Scientist: The target is acetolactate synthase from Verrucomicrobiota, possibly a single domain of it: MPAKTTLARQPDTVTQFSVFTPNRLGRLHDLVNLLATHGVHVLALTVLDTTDSAVIRFVVDDPERARGLLVHHGFPFTESPLLAVEVDSAAELNRLMAALLEAELNINYLYSFIPHPQGKSILGLSMEDNEMAEQVLQRHQFRVLRQADVSR

The starting nanobody, numbered sequentially along its chain, is: EVQLVESGGGLVQAGGFLRLSCELRGSTNNDYISAWFRQAPGKEREFVAGMAATEKYAEFVKGRFTISRDNAKSTVYLQMSSLKPEDTAIYFCARTFNAKSIEDESQYRYWGRGTQVTVSS

Folding the sequences together gives this model.
């Protein structure tokens, strides 16, 4: 199979999957179970239910394997970059929000990564302009993570 | 600068076909919920078709219109067939990340400028 063709963006940017599924009992469990039984670990997950469907957004440690599983099992999905940032306190969250507001950068949505006992908290951000948001946050001394960082 | 750019509108005879396209420009995000709305002269804007996990259609287009997407092109389509003069309207595409109801126009964050469809008898 040819290599992933996302060369216009940083190739190790955190990949978010968005799965669009009918709003039926057990669909989230089916997705999580599929990934788990094939050794793919969910690092972050959020769900928006609509009256007719659900949008399941998640990050995994092995995006290439996840992609193959989603295709093989017929899940309709998209991939998009997600900005992953270490944020370990309410004060850091406030400082992050202030930095983005000062730069007039729009947030599409955000959600937290699943915590590890020895790891720092990570916030996933979908931004209108991910590249500018990354630069602004790095200038304000936030650590922005790459896929390899979250996949450890 | 996120932009939705509609195309494919025009003048067509009753019974004819058109395919509307809605391309997303200025964003790498492709995890939108998408919909088409229309507004005829003197009427309120109304839902036509939407797409999340499944497709949903307004009753007045049942069996005649099909919504689809091509994620590689960041484009959503509205295939229109068996067109009637009553279908004459400006057609708008819309996208959002989160919506409790895909028929509710108030929940859509991004809108195109619209494309005119005119169906002559």
């Amino acid at each position: 199979m040819p290599a992933k063709t996302t060369l216009a963006r940083q190739p190790d940017t955190v990949t978010q999957f968005s799965v669009f599924t009918p709003n039926r009992l057990g669909r989230l469990h089916d997705l999580v179970n599929l990934l788990a039984t094939h050794g793919v670990h969910v690092l972050a997950l959020t769900v928006l239910d609509t009256t007719d469907s659900a949008v399941i957004r998640f990050v995994v440690d092995d995006p290439e394997r996840a992609r193959g599983l989603l295709v093989h099992h017929g899940f309709p999905f998209t991939e998009s970059p997600l900005l992953a940032v270490e944020v370990d306190s309410a004060a850091e969250l406030n400082r992050l929000m202030a930095a983005l507001l000062e730069a007039e950068l729009n947030i599409n949505y955000l959600y937290s990564f699943i915590p590890h006992p020895q790891g720092k908290s990570i916030l996933g951000l979908s931004m209108e302009d991910n590249e500018m948001a990354e630069q602004v946050l790095q200038r304000h001394q936030f650590r922005v993570l790459r896929q390899a960082d979250v996949s450890r | 600068e996120v932009q939705l750019v509609e195309s494919g509108g025009g003048l067509v005879q009753a019974g004819g076909f058109l395919r509307l396209s809605c391309e997303l420009r200025g964003s790498t995000n492709n995890d939108y919920i998408s919909a088409w709305f229309r507004q005829a002269p003197g009427k309120e804007r109304e839902f036509v078709a939407g797409m999340a996990a499944t497709e949903k259609y307004a009753e007045f287009v049942k069996g005649r219109f099909t919504i689809s997407r091509d994620n590689a092109k960041s484009t959503v389509y509205l295939q229109m067939s068996s067109l009637k003069p009553e279908d004459t309207a400006i057609y708008f595409c819309a996208r959002t990340f989160n919506a409790k109801s895909i028929e509710d126009e108030s929940q859509y964050r991004y809108w195109g400028r619209g494309t005119q469809v005119t169906v002559s008898s």

Colleague: Every structure and outcome here is a computational prediction, not an assay result.

Scientist: What does Phe97→Trp do in the binder's CDR3?

Colleague: Computed binding goes down sharply. Phe97 rests against the target's Asn108 and Tyr109, and its backbone hydrogen-bonds to target Arg57. With tryptophan, the binder cannot be placed reliably, perhaps because the double ring is too bulky there.

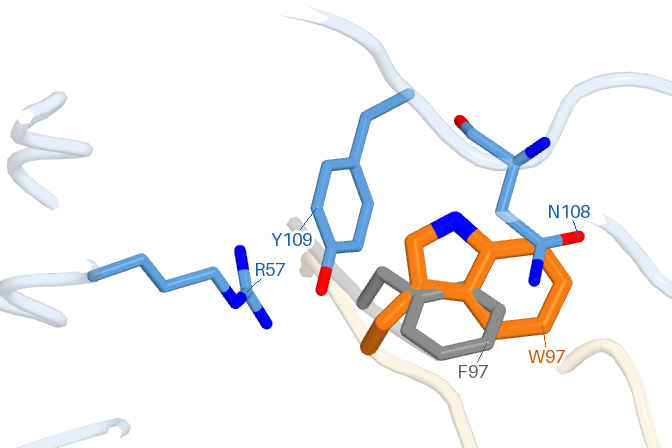
Phe97→Trp beside Arg57, Asn108 and Tyr109, with the old side chain gray, the new one orange and target residues blue. These views use one predicted model apiece and draw its polar contacts as dashes; the discussion ignores those that don't recur across predictions.

Scientist: And Tyr32→Asn, in CDR1?

Colleague: It is predicted to be harmful. Either residue only grazes the target's Phe20, so direct contacts don't explain the loss. The tyrosine may help support its own loop.

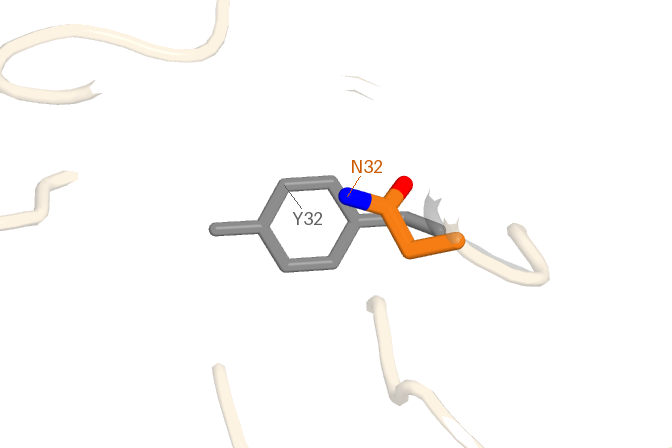
Tyr32→Asn, with no target residue near enough to draw.

Scientist: What about Asn98→Lys, in CDR3?

Colleague: The modelled interaction gets much weaker, and no dependable pose emerges. Asn98 lies against the target's Leu48 and hydrogen-bonds to its Arg57. Lysine would bring a positive charge near that arginine, a plausible source of repulsion.

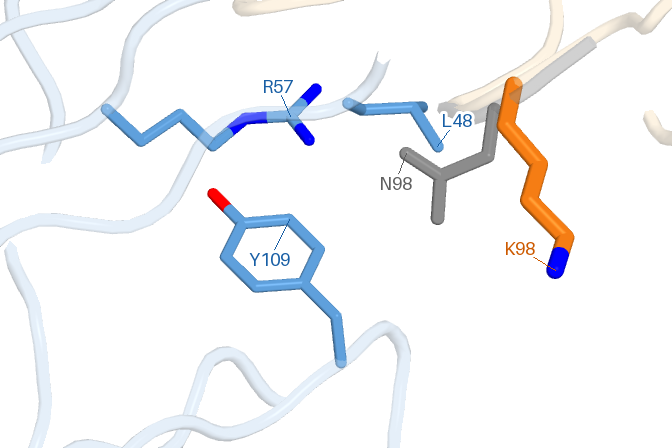
Asn98→Lys near target Leu48, Arg57 and Tyr109.

Scientist: How does Tyr32→His fare?

Colleague: It is predicted to be harmless, but without a gain the baseline stays. Histidine keeps an aromatic ring and the faint contact with target Phe20. Elsewhere, binder Arg109 loses a hydrogen bond to the backbone of target Ile107, at no evident cost.

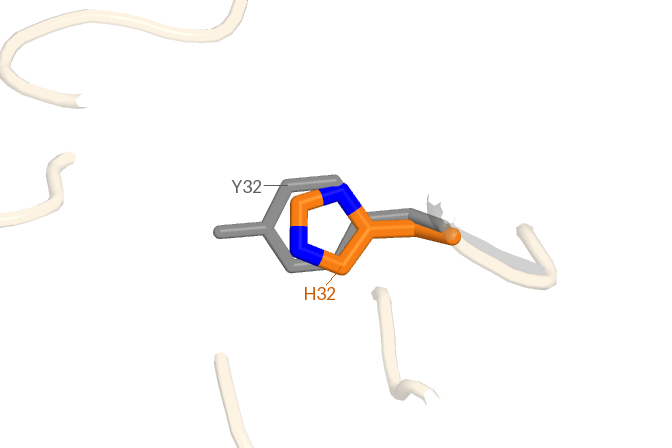
Tyr32→His, with no target residue within drawing range.

Scientist: Suppose CDR3 takes Phe97→Leu, Asn98→Ala and Ala99→Met together.

Colleague: That variant underperforms badly in silico, and its position on the target becomes uncertain. It removes the ring at 97 and the amide that bonds to target Arg57, while lengthening a residue that only skims target Leu48 and Thr50. No single mutation can be blamed.

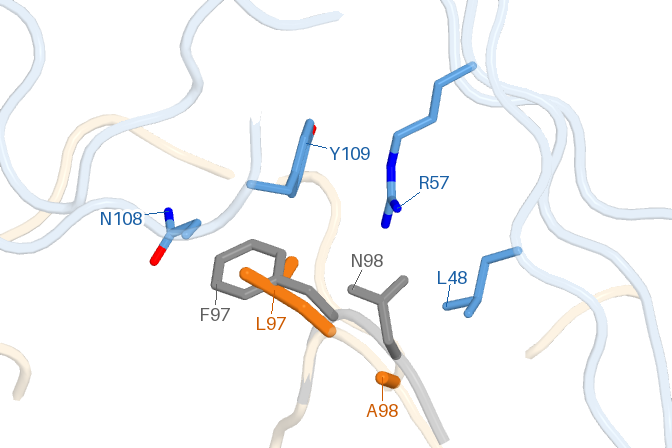
Phe97→Leu and Asn98→Ala near target Leu48, Arg57, Asn108 and Tyr109.

Scientist: What happens with Asn29→Phe, in CDR1?

Colleague: Predicted affinity increases, and this becomes the baseline. The contacts don't show why. Asn29's hydrogen bond to target Ser126 gives way to a glancing contact with target Asn108, and binder Asp31 loses its bond to target Ser18. Burial of a larger nonpolar surface is one possibility.

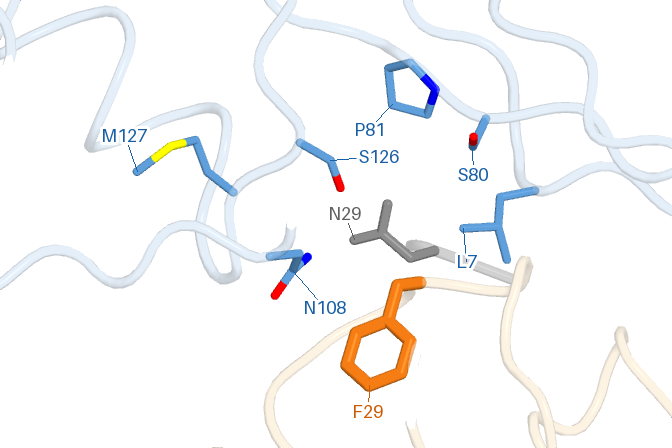
Asn29→Phe among target Leu7, Ser80, Pro81, Asn108, Ser126 and Met127.

Scientist: On that baseline, what does Phe97→Tyr do?

Colleague: Computed binding drops steeply. Phenylalanine sits against the target's Asn108 and Tyr109, whereas the tyrosine variant has no trustworthy placement. Only a hydroxyl is added, so the site seems sensitive to small changes in this background.

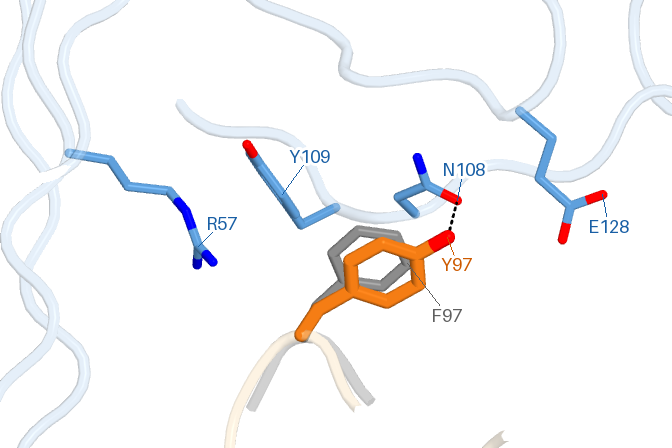
Phe97→Tyr with target Arg57, Asn108, Tyr109 and Glu128.

Scientist: And Ala52→Leu, in CDR2?

Colleague: Predicted affinity is about unchanged, so the baseline keeps alanine. Where alanine just brushes the target's Phe20 and Ser53, leucine nestles against both, plus Ala54 and Val55. Binder Ala53 gains a backbone hydrogen bond to target Ser53, but binder Asn98 loses its bond to target Arg57, which may offset the gains.

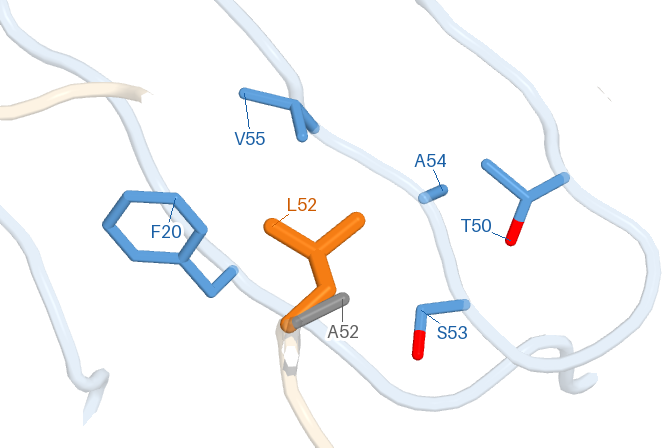
Ala52→Leu beside target Phe20, Thr50, Ser53, Ala54 and Val55.

Scientist: What about Lys56→Gly in CDR2, combined with Phe97→Ile and Asn98→Lys?

Colleague: The modelled interaction gets far weaker, with no credible pose. Glycine cannot keep Lys56's salt bridge to target Asp52, and isoleucine removes the ring beside target Tyr109. Asn98→Lys is already damaging alone in the starting design, so the other mutations' shares are unknown.

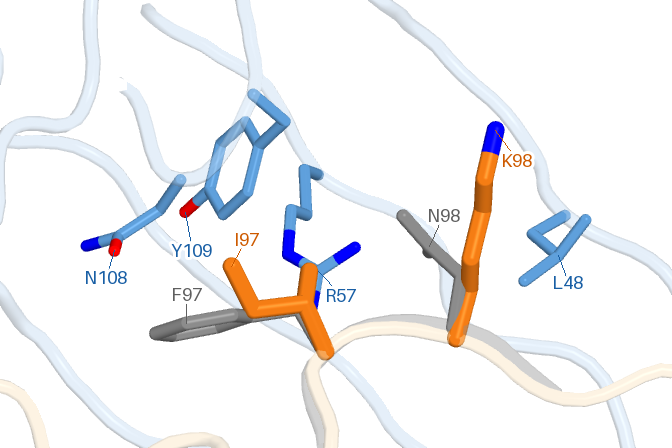
Phe97→Ile and Asn98→Lys, laid onto the earlier design's pose, near target Leu48, Arg57, Asn108 and Tyr109.

Scientist: How does Ile33→Trp do in CDR1?

Colleague: It is predicted to be very harmful. Ile33 makes a hydrophobic contact with Val55 on a target strand, and with tryptophan the binder finds no reliable position. The space probably suits a compact side chain better.

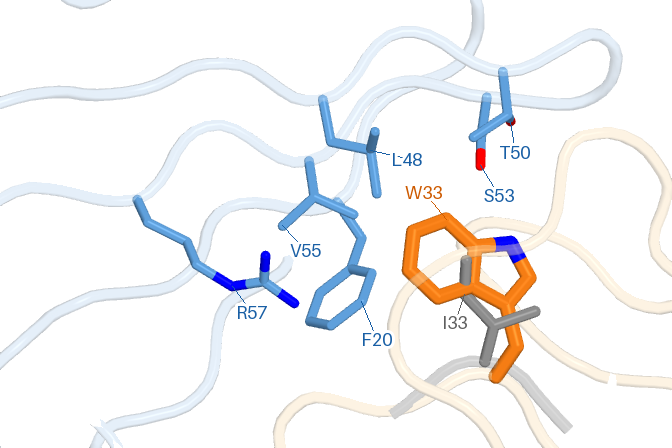
Ile33→Trp amid target Phe20, Leu48, Thr50, Ser53, Val55 and Arg57.

Scientist: And Tyr110→Lys, in CDR3?

Colleague: Predicted affinity decreases. Tyrosine both leans on and hydrogen-bonds to Glu128, in a target loop. Lysine forms a salt bridge instead, while binder Asn30 loses a hydrogen bond to target Thr78. The charge pair apparently doesn't repay those losses.

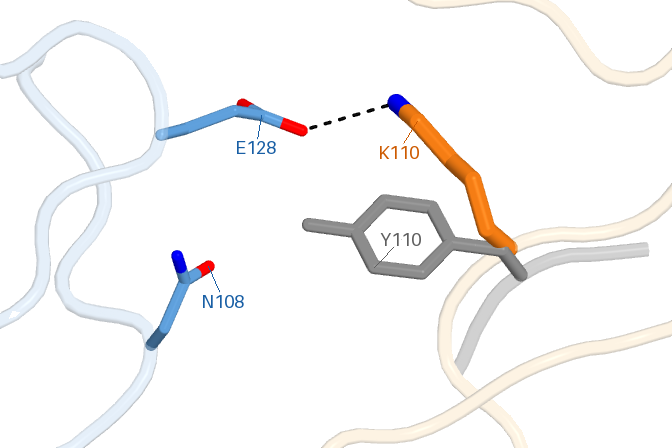
Tyr110→Lys near target Asn108 and Glu128.

Scientist: What does Tyr32→His do now that Phe29 is present?

Colleague: This time computed binding goes down. Position 32 still hardly reaches target Phe20, but binder Asp31 loses its packing against target Tyr109, and binder Tyr110 its packing against target Glu128. The effect looks indirect and dependent on background.

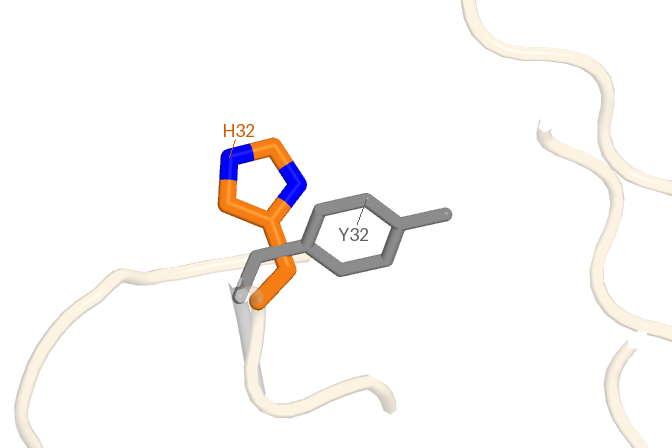
Tyr32→His, again with no target residue close enough to show.

Scientist: How about Asn30→Asp, in CDR1?

Colleague: The variant underperforms in silico. Asn30 hydrogen-bonds to the target's Thr78 and the backbone of its Glu79. Aspartate still touches Thr78 but makes neither bond, plausibly because it lacks the amide's hydrogen donor and brings negative charge near a glutamate.

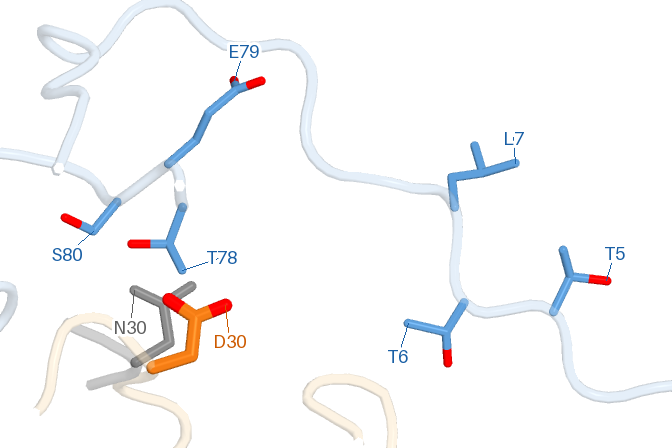
Asn30→Asp with target Thr5, Thr6, Leu7, Thr78, Glu79 and Ser80.

Scientist: What if Ala52→Leu, Phe97→Tyr and Tyr110→Arg come together?

Colleague: The modelled interaction gets stronger, and all three enter the baseline. Leu52 meets the target's Phe20, Ala54 and Val55, Tyr97 keeps phenylalanine's contacts, and Arg110 forms a salt bridge with target Glu128. In CDR1, Thr28 gains contacts with target Ser80 and Pro81, and Phe29 with Ser80, while Asn30 loses both hydrogen bonds. Binder Asn98 also leaves target Leu48.

Alone, Leu52 is neutral and Tyr97 very harmful in the predictions, and Arg110 is untested, so the credit belongs to the combination.

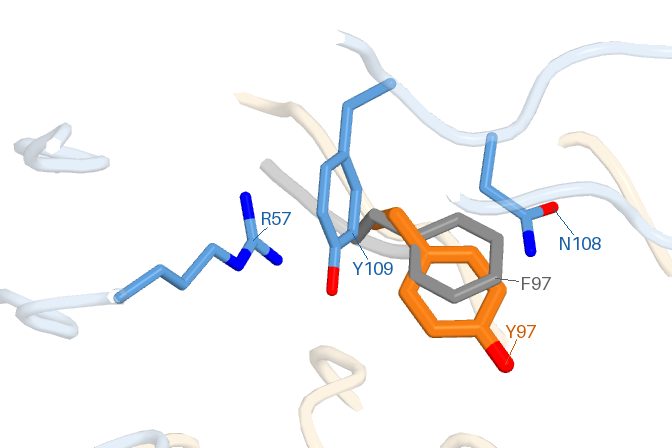
Phe97→Tyr beside target Arg57, Asn108 and Tyr109.

Scientist: What about Gly26→Ser and Thr28→Asp in CDR1, with Arg109→Val in CDR3?

Colleague: Predicted affinity decreases greatly. None of the new residues holds a lasting contact. Gly26 and Arg109 only skim the target, but Thr28 has a backbone hydrogen bond to target Ser80 and rests on target Pro81. Binder Phe29 also loses target Leu82 and Ser126, and binder Val2 loses target Glu128, despite some gains elsewhere. CDR1 may be displaced, though the responsible mutation is unclear.

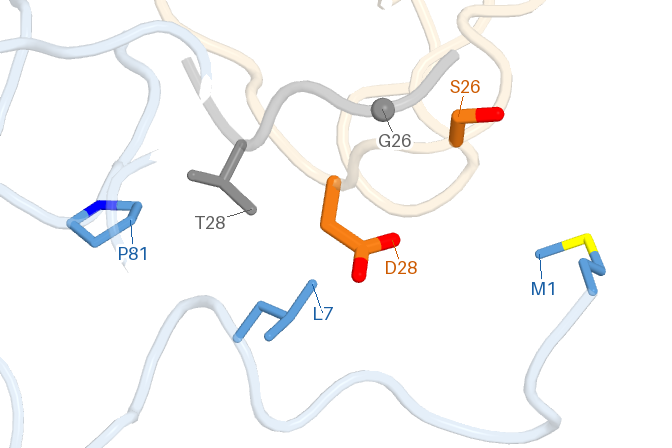
Thr28→Asp and Gly26→Ser near target Met1, Leu7 and Pro81.

Scientist: And the reversal, Phe29→Asn?

Colleague: Computed binding goes down. In this baseline, the ring lies among the target's Ser80, Leu82, Tyr109, Ser126 and Asn130. Asparagine hydrogen-bonds to both serines, but binder Thr28 loses its contacts and binder Ala53 its bond to target Ser53. Filling this site seems worth more than those new hydrogen bonds.

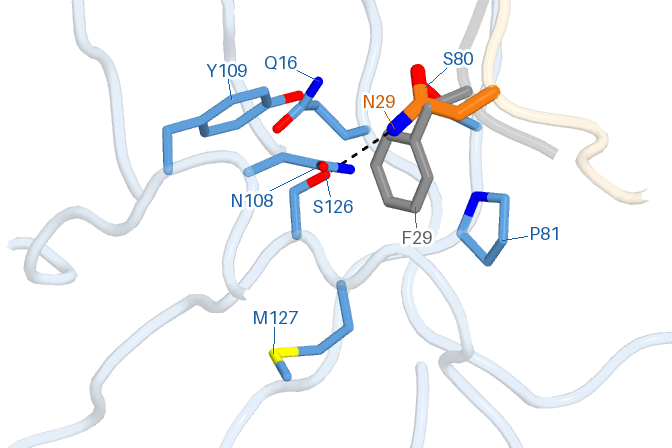
Phe29→Asn among target Gln16, Ser80, Pro81, Asn108, Tyr109, Ser126 and Met127.

Scientist: What does Ala99→Gly do in CDR3?

Colleague: It is predicted to be helpful and joins the baseline. Both residues only brush the target's Leu48, Asp49 and Thr50. The gains lie elsewhere: binder Ile33 reaches target Thr50, binder Leu52 reaches target Leu48, and binder Thr54 reaches target Ser53. Losing the methyl may give room or flexibility for a closer fit.

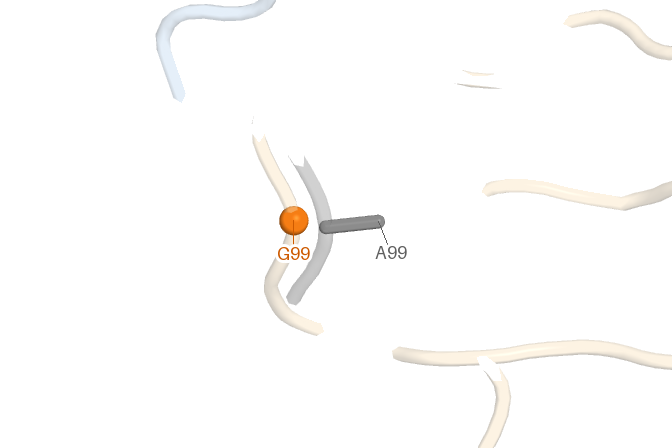
Ala99→Gly, with no target residue near enough to draw.

Scientist: Which design comes out best overall?

Colleague: That last variant, carrying Asn29→Phe, Ala52→Leu, Phe97→Tyr, Ala99→Gly and Tyr110→Arg. It far outperforms the start in silico, with a confidently modelled interface: EVQLVESGGGLVQAGGFLRLSCELRGSTFNDYISAWFRQAPGKEREFVAGMLATEKYAEFVKGRFTISRDNAKSTVYLQMSSLKPEDTAIYFCARTYNGKSIEDESQYRRWGRGTQVTVSS

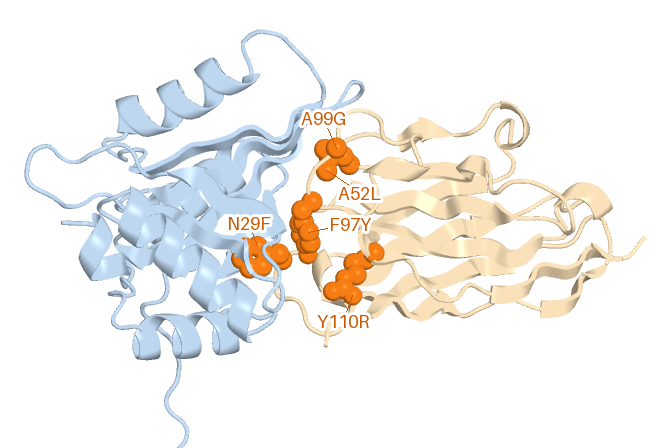
The final complex, with the target pale blue, the binder pale orange and the changed side chains as orange spheres.

Scientist: So what does this target want from a binder?

Colleague: The predictions favor an aromatic ring at binder position 29, by target Leu82 and Tyr109, and another at 97, against target Asn108 and Tyr109. Tyrosine succeeds at 97 only alongside Leu52 and Arg110. Aliphatic residues at binder positions 33 and 52 suit the patch formed by the target's Phe20, Leu48 and Val55, helped by glycine at binder position 99.

The modelled polar anchors are binder Asp31, which pairs with target Arg57 and hydrogen-bonds to target Gln16, Ser18 and Tyr109, and the salt bridges from binder Lys56 and Arg110 to target Asp52 and Glu128, respectively. Backbone hydrogen bonds join binder Thr28, Ala53, Tyr97 and Lys100 to the target.

In the binder, the predictions favor keeping Asn30, Tyr32 and Asn98, and avoiding tryptophan at 33 or 97, lysine at 98 or 110, and aspartate at 30. They also suggest judging each mutation in its background, since an added salt bridge or hydrogen bond can cost contacts elsewhere.